Designing a minibinder against a bacterial carboxymuconolactone decarboxylase family protein

The surface this binder covers is mostly helical: a stretch near the start of the target chain, plus a loop and parts of helices farther along. The target is a bacterial protein of the carboxymuconolactone decarboxylase family, and the binder is a helical miniprotein of 79 residues.

Target sequence: MIPKRYQQMHQQHPELMQAYEAFGKAAKEAGPLSPREVALVKLAISLGSGLEGAAHSHCRKALEAGCTPDDLRHVALVSAPTIGFPTMMRARSWVEDVIAKASPADPA

Starting binder: SEEEEDQELEQELLEQAGSPEEREMIKYKFVARRQLRFLRRFADPNDKKVQILVKFKEKYIGSDDPELYEIFKFMVESN

Backbone model:
Amino acid sequence: MIPKRYQQMHQQHPELMQAYEAFGKAAKEAGPLSPREVALVKLAISLGSGLEGAAHSHCRKALEAGCTPDDLRHVALVSAPTIGFPTMMRARSWVEDVIAKASPADPA
Amino acid sequence: SEEEEDQELEQELLEQAGSPEEREMIKYKFVARRQLRFLRRFADPNDKKVQILVKFKEKYIGSDDPELYEIFKFMVESN
């Protein structure tokens, strides 16, 4: 099912949304990276940008593309030499937010 | 340079921001500014889709309209 927010944006701004999606699709398809690899790259960029909503969204997209929770954790961890340790810890917390919600707690 | 001036301005605005929400809005504005510079420099100005994207980003950057912010935020988060 298409989310309501997605439907509303496409209904209200069809030409803009079509242009933006075409740009994103062209970039994804221009080279040899698999959907999984593209998802991990976009997650890394989102974590480095410091935009929590984008980071959460790309974590979910990475899981949908077949990435594992450990893949997401590794993306956050490997970023430390590039974005610094405090920023990496924030990135890790955003990854863990999504992993926790994707596996709703039912300890019994 | 324009990029260096934007980086300095963004940093000043982030230091003055009074809430996490204001910081997020500032960050998104500067994402849009960087994307617009890319499109103006490297994209085909005769491409209709490029024209649509440029027009929107110019409108968003020049406005405090919260609906434009929400549209841009959605675009970044969905792609």
């Amino acid at each position: 099912m298409i989310p309501k927010r997605y439907q509303q944006m496409h209904q209200q701004h069809p030409e803009l949304m079509q242009a933006y999606e075409a740009f994103g699709k062209a970039a994804k398809e221009a080279g040899p990276l698999s959907p999984r690899e593209v998802a991990l790259v976009k997650l890394a960029i989102s974590l480095g940008s410091g935009l929590e909503g984008a980071a959460h969204s790309h974590c979910r997209k990475a899981l949908e593309a077949g990435c594992t929770p450990d893949d997401l954790r590794h993306v956050a961890l490997v970023s430390a030499p590039t974005i610094g340790f405090p920023t990496m810890m924030r990135a890790r917390s955003w990854v863990e937010d999504v992993i926790a919600k994707a596996s709703p707690a039912d300890p019994a | 340079s324009e990029e260096e001036e934007d980086q300095e301005l963004e940093q000043e605005l982030l230091e003055q921001a009074g809430s996490p929400e204001e910081r997020e809005m500032i960050k998104y504005k500067f994402v849009a500014r960087r994307q617009l510079r890319f499109l103006r420099r490297f994209a085909d100005p005769n491409d209709k889709k490029v024209q649509i994207l440029v027009k929107f980003k110019e409108k968003y950057i020049g406005s405090d309209d919260p609906e434009l912010y929400e549209i841009f935020k959605f675009m970044v988060e969905s792609n």

All structures and binding effects here are computed, so however believable, they remain predictions. Each candidate is made from the baseline, the best design up to that point, and compared with it.

1. What happens when the binder's isoleucine 52 is changed to tryptophan? Ile52, on the third helix, rests against the target's Glu15, Leu16 and Ala19. The candidate is predicted to bind worse and is set aside. It has no reliably modelled position on the target, so its contacts are unknown, but the double ring may be too bulky here.

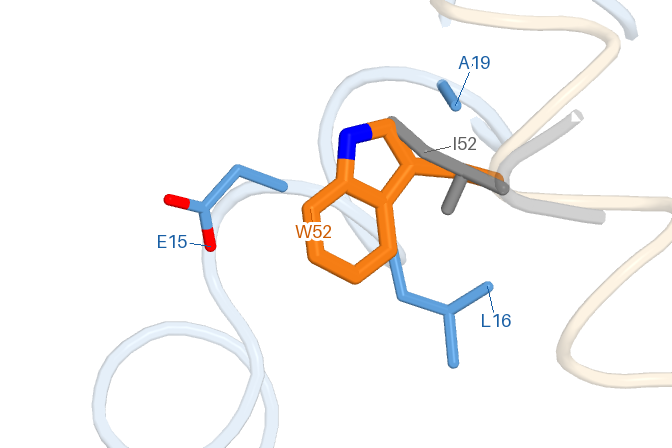
Isoleucine 52 to tryptophan beside Glu15, Leu16 and Ala19, with the old side chain in gray, the new one in orange and target residues in blue. The close-ups each come from a single predicted structure, whose polar contacts are dashed; only those that persist from model to model count as bonds in the text.

2. How does phenylalanine 74 to valine fare? This ring on the binder's fourth helix contacts the target's Arg5, Tyr6, Met9 and Met17. Predicted binding is about the same, and the baseline stands. Valine no longer reaches Met17, but the binder's Ser78 meets target Tyr6, and its Gln35 takes over from its Met75 backbone in hydrogen bonding to target Tyr20. These adjustments may offset the lost ring.

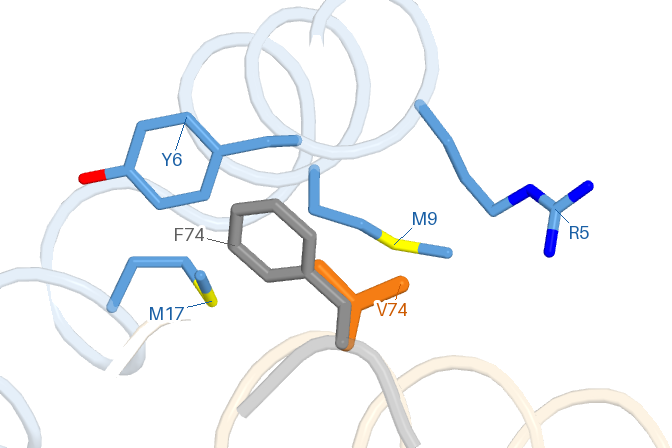
Phenylalanine 74 to valine, with the target's Arg5, Tyr6, Met9 and Met17.

3. What about isoleucine 52 to valine? The substitution takes one carbon from the binder side chain lying against the target's Glu15, Leu16 and Ala19. The candidate is predicted to bind about as well, so isoleucine stays. Valine keeps the same partners, probably because it shares isoleucine's compact shape, branched close to the backbone.

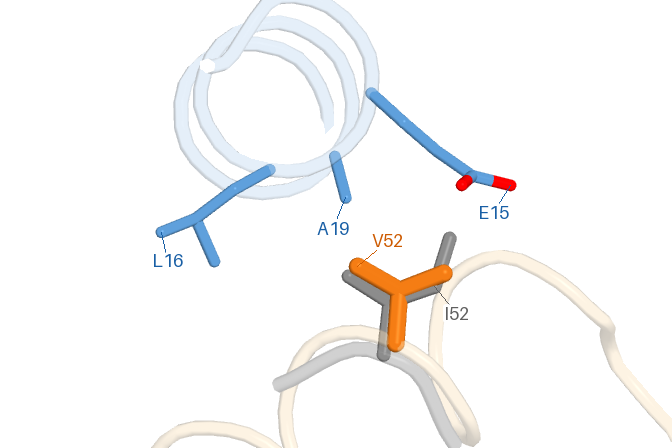
Isoleucine 52 to valine, with the target's Glu15, Leu16 and Ala19.

4. What does aspartate 47 to serine do? Asp47 sits in a binder loop and has no lasting contact with the target. This candidate is predicted to bind better and becomes the baseline. Serine makes no steady contact either, though the hydrogen bond to target Tyr20 passes from the binder's Met75 backbone to its Gln35. That same exchange brought no net gain in candidate 2, so the contacts leave the improvement largely unexplained.

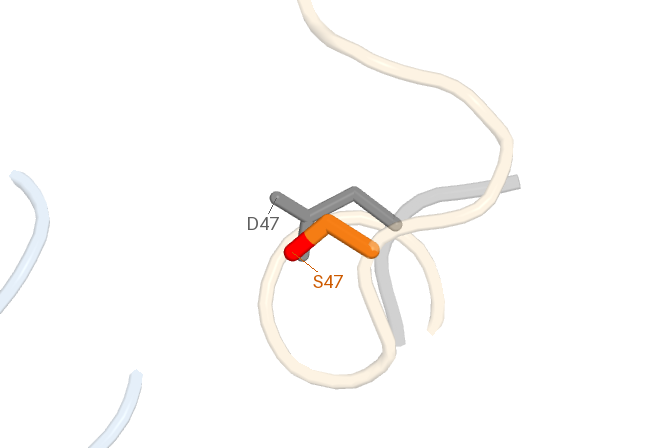
Aspartate 47 to serine, with no target residue near enough to draw.

5. How does the interface respond to leucine 53 to tryptophan? Leu53, on the binder's third helix, nestles against the target's Ala19, Tyr20 and Phe23. The candidate is predicted to bind far worse, and leucine is retained. No dependable bound arrangement emerges. Tryptophan suits oily surfaces in general, but probably cannot fit the space these residues leave.

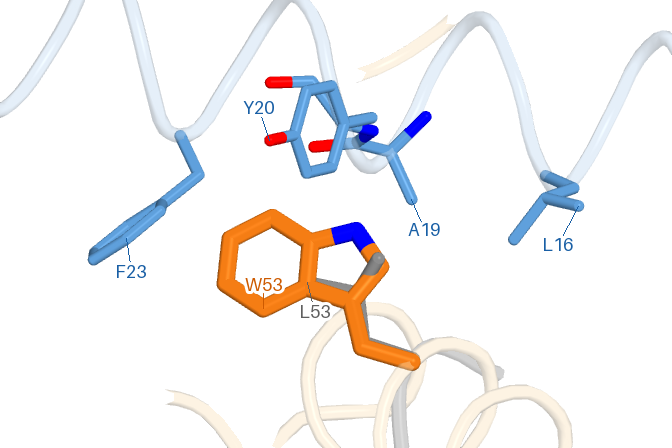
Leucine 53 to tryptophan, with the target's Leu16, Ala19, Tyr20 and Phe23.

6. Does glutamate 77 to aspartate make a difference? Glu77, on the binder's fourth helix, lies against the target's Gly53 and Ala54, while its backbone hydrogen bonds to target Ser57. Predicted binding hardly moves, so glutamate stays. Aspartate preserves those contacts and adds a hydrogen bond to the Ala54 backbone, suggesting that either acid can serve here.

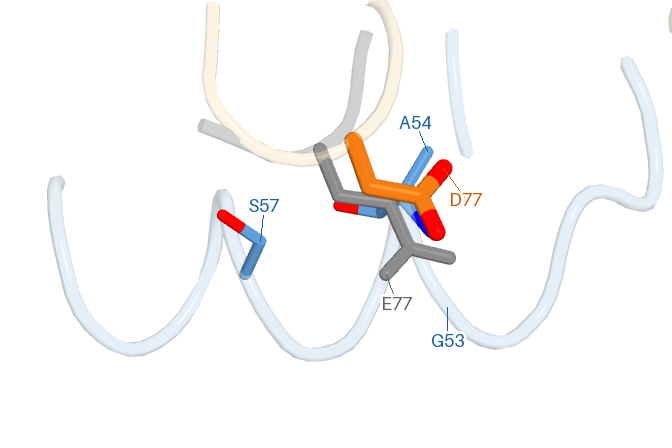
Glutamate 77 to aspartate, with the target's Gly53, Ala54 and Ser57.

7. What if phenylalanine 74 to alanine accompanies glutamate 77 to aspartate? In this baseline, the binder's Phe74 contacts the target's Arg5, Tyr6, Met9, His10 and Met17, and Glu77 meets its Gly53, Ala54 and Ser57. The pair is predicted to bind worse and is dropped. Aspartate behaves as before, while alanine only grazes Tyr6 and Met9, although the binder's Ser78 gains contact with Tyr6. Since aspartate alone was neutral, losing the ring is the likely cause.

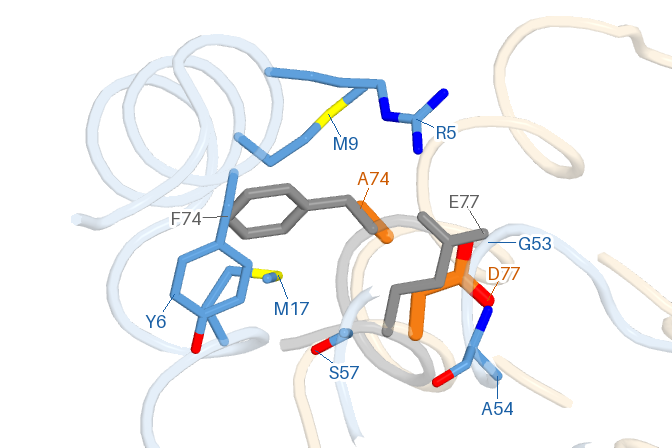
Phenylalanine 74 to alanine and glutamate 77 to aspartate, with the target's Arg5, Tyr6, Met9, Met17, Gly53, Ala54 and Ser57.

8. Where does glutamate 77 to serine lead? It replaces the binder's acid beside target Gly53, Ala54 and Ser57 with a small neutral group. The result is predicted to bind worse, leaving the baseline unchanged. Ser77 makes backbone hydrogen bonds to the target's Ser57 and Lys61 but loses Gly53 and Ala54. Target Tyr20 also trades its hydrogen bond with binder Gln35 for ones with Met75 and Asn79. Serine may lack the reach or charge that both acids supply.

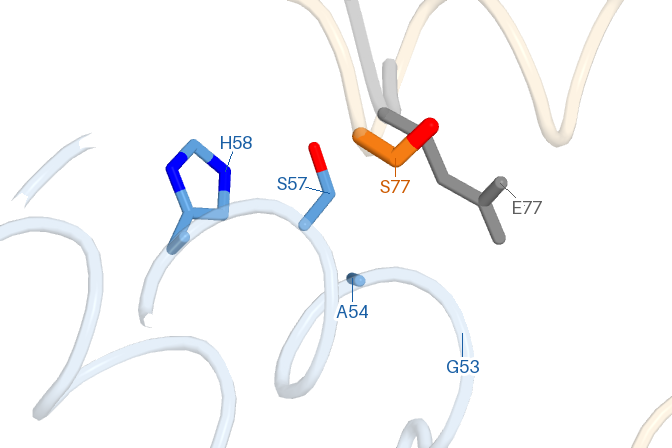
Glutamate 77 to serine, with the target's Gly53, Ala54, Ser57 and His58.

9. What comes of phenylalanine 56 to isoleucine? Phe56, on the binder's third helix, leans on the target's Leu16. This candidate is predicted to bind far worse and is discarded. Its placement on the target is uncertain. Both side chains are hydrophobic, so shape probably matters: the flat ring may cover Leu16, or brace the binder's own helices, in a way isoleucine cannot.

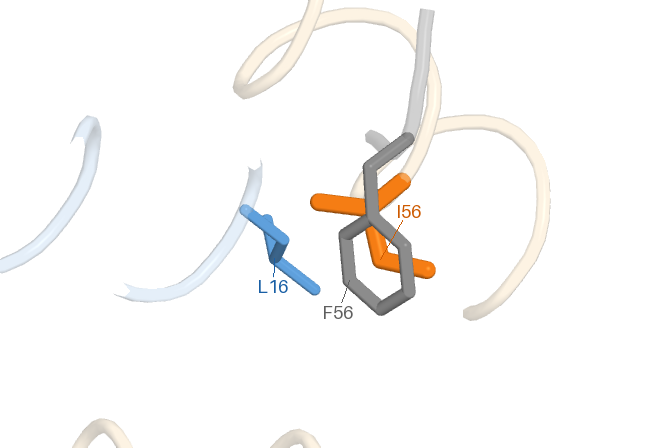
Phenylalanine 56 to isoleucine, with the target's Leu16.

10. How about glutamate 24 to leucine? Glu24, on the binder's second helix, just brushes the target's Leu51, Glu52 and Gly53. Binding is predicted to be much the same, and the substitution is not kept. Leucine only skims Leu51, so this position seems too peripheral for an oily side chain to bury much surface.

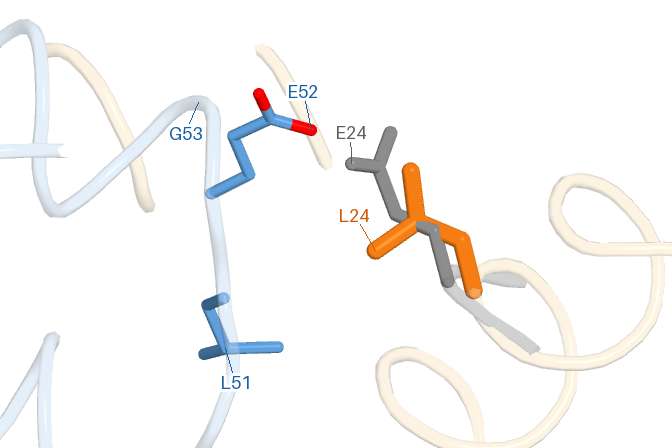
Glutamate 24 to leucine, with the target's Leu51, Glu52 and Gly53.

11. What do proline 66 to lysine and serine 78 to glutamate do together? Both sit on the binder's fourth helix, where Pro66 has no steady target contact and Ser78 lightly touches target Lys61. The candidate is predicted to bind better, and both substitutions carry forward. Glu78 forms a salt bridge with Lys61 and rests on target Tyr6, the binder's Gln35 settles against target Tyr20, and Lys66 has no lasting partner. Charge pairing is an appealing explanation, but neither substitution is tested alone.

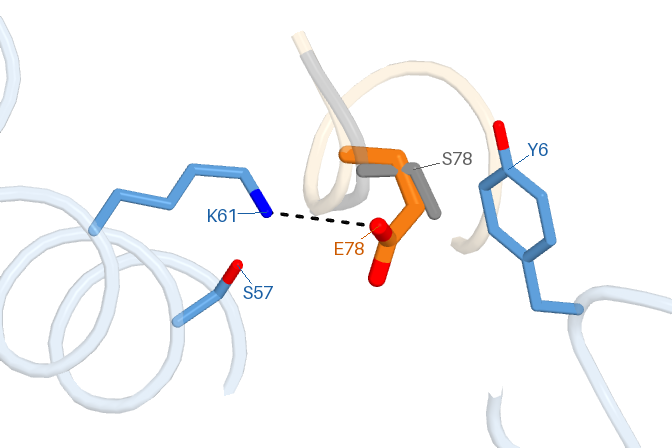
Serine 78 to glutamate, with the target's Tyr6, Ser57 and Lys61.

12. What follows from isoleucine 52 to leucine with phenylalanine 72 to leucine? The binder's Ile52 contacts the target's Glu15, Leu16 and Ala19, while Phe72, on the fourth helix, grazes target Tyr20. Together they are predicted to bind far worse, and neither is kept. Leu52 loses Ala19, and Leu72 has no steady target contact. The binder's Lys27 also loses a hydrogen bond to the target's Ser49 backbone, and Gln35 loses its snug fit against Tyr20. Different branching at 52 or disturbed binder packing around 72 could be responsible.

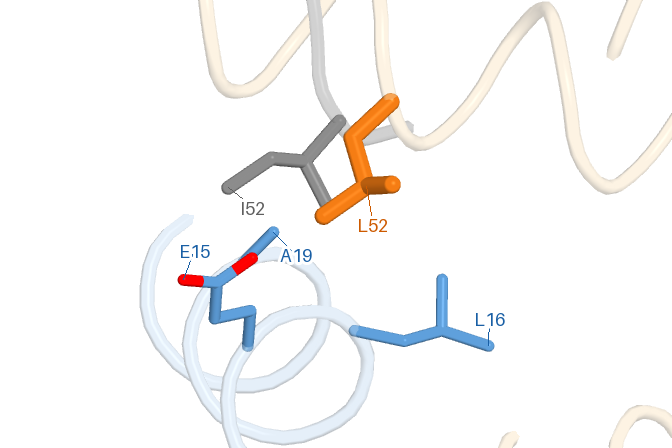
Isoleucine 52 to leucine, with the target's Glu15, Leu16 and Ala19.

13. What is the effect of phenylalanine 42 to asparagine? Phe42 lies on the binder's second helix without consistently touching the target. The prediction shows no real change in binding, so the baseline holds. Asparagine also stays clear of the target, which probably explains why such a large chemical change matters so little.

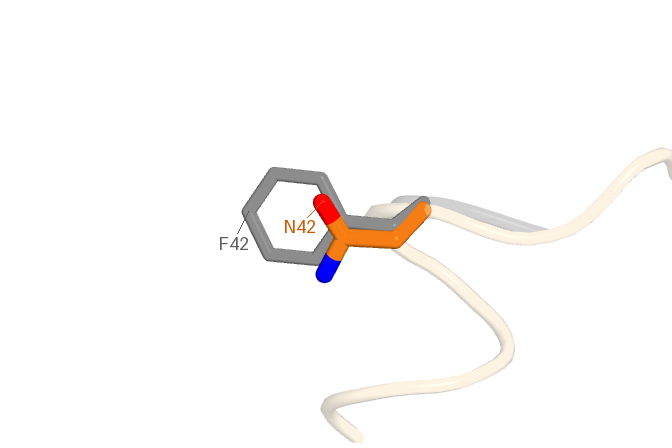
Phenylalanine 42 to asparagine, with no target residue within drawing distance.

14. How does glutamine 35 to asparagine turn out? Gln35, on the binder's second helix, hydrogen bonds to the target's Tyr20 and lies against both that ring and Phe23. The candidate is predicted to bind far worse, so glutamine remains. Asparagine makes only glancing contact with Tyr20, and the binder's Asn79 loses touch with target Glu21. The amide is the same, but one carbon less apparently leaves it out of reach.

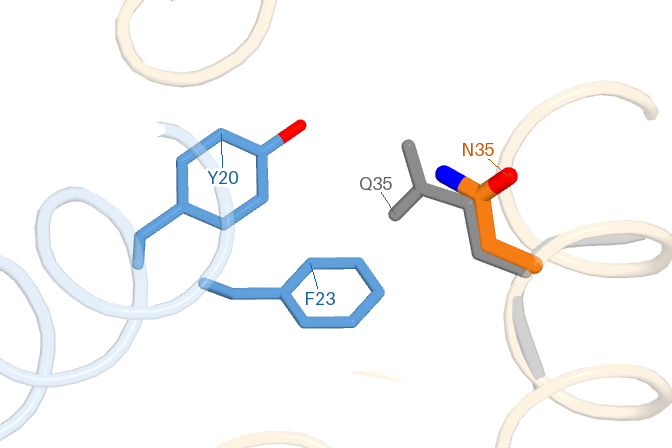
Glutamine 35 to asparagine, with the target's Tyr20 and Phe23.

15. What happens with tyrosine 28 to lysine plus phenylalanine 74 to arginine? Tyr28, on the binder's second helix, covers the target's Leu51, and Phe74 contacts its Arg5, Tyr6, Met9, His10 and Met17. This combination is predicted to bind far worse and is dropped. No trustworthy complex is modelled. Both substitutions put positive charge against oily surface, and Arg74 might also repel Arg5, but their effects cannot be separated.

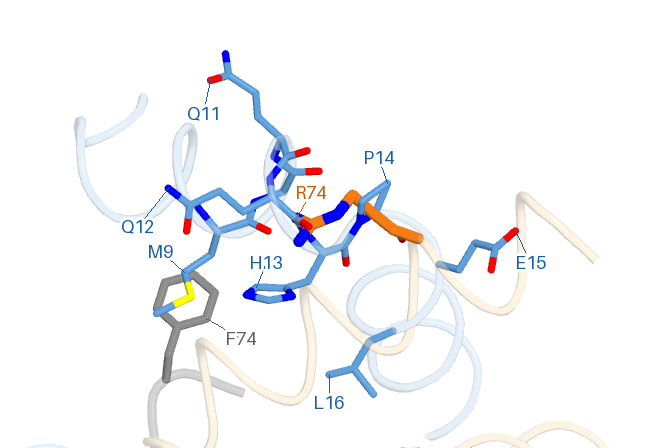
Phenylalanine 74 to arginine, with the variant laid onto the earlier design's pose beside target residues including Met9, His10, His13 and Leu16.

16. What does lysine 57 to leucine bring? Lys57, on the binder's third helix, is in faint contact with the target's Tyr20. The candidate is predicted to bind better and takes over as the baseline. Leucine has no steady target contact, and the binder's Lys27 loses a hydrogen bond to the target's Gly50 backbone. The contacts do not explain the gain, though leucine might steady the binder's fold.

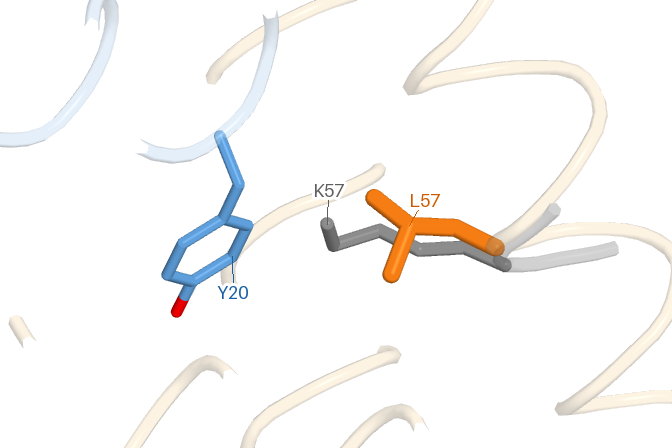
Lysine 57 to leucine, with the target's Tyr20.

17. How does phenylalanine 74 to valine fare on this baseline? The binder's ring here spans the target's Arg5, Tyr6, Met9, His10 and Met17. This time the candidate is predicted to bind worse, and phenylalanine stays. Valine holds only Tyr6 and Met9, while the binder's Asn79 gains a hydrogen bond to Tyr6. More contact is lost than in candidate 2, and the Gln35 bond gained there is already present, which may explain the different outcome.

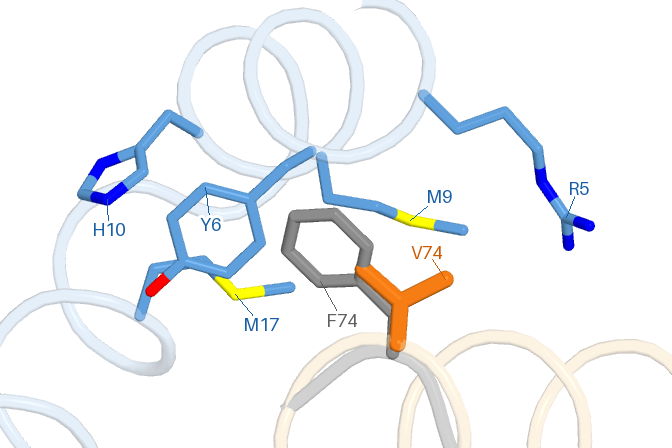
Phenylalanine 74 to valine, with the target's Arg5, Tyr6, Met9, His10 and Met17.

The best design is candidate 16, which carries aspartate 47 to serine, lysine 57 to leucine, proline 66 to lysine and serine 78 to glutamate. It is predicted to bind far better than the starting design, with a confidently modelled interface.

Final binder: SEEEEDQELEQELLEQAGSPEEREMIKYKFVARRQLRFLRRFADPNSKKVQILVKFLEKYIGSDDKELYEIFKFMVEEN

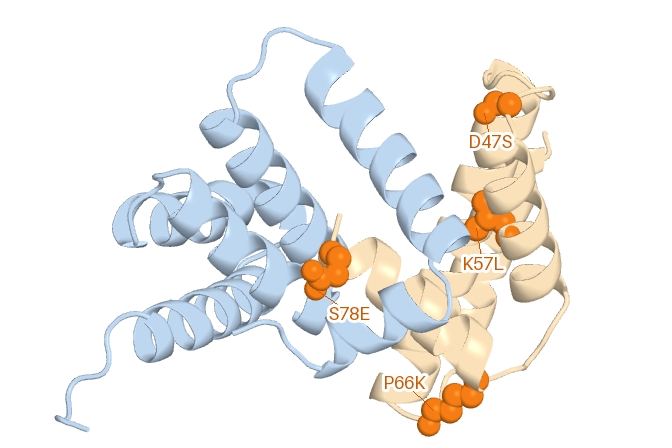
The final complex, with the target in pale blue, the binder in pale orange and side chains that differ from the start as orange spheres.

So what does this target want? The predictions favor closely fitted hydrophobic side chains along the target's stretch from Leu16 to Phe23: isoleucine or valine at binder position 52, leucine at 53 and phenylalanine at 56. They favor glutamine at 35, long enough to hydrogen bond to target Tyr20, and phenylalanine at 74, broad enough to span target Tyr6, Met9 and Met17. The binder's Tyr28, Phe38, Leu39, Ile71 and Met75 add further cover, though none is varied alone.

Near the binder's end, the predictions favor acids. Glutamate or aspartate suits 77, and in the final model Glu70 and Glu77 pair with target Arg5, while Glu78 pairs with target Lys61. Ser47 and Leu57 are also favored despite lacking steady target contacts.

The predictions argue against tryptophan at 52 or 53, isoleucine at 56, shortening Gln35, shrinking Phe74 in the final design and serine at 77. They also disfavor paired leucines at 52 and 72, and paired positive charges at 28 and 74.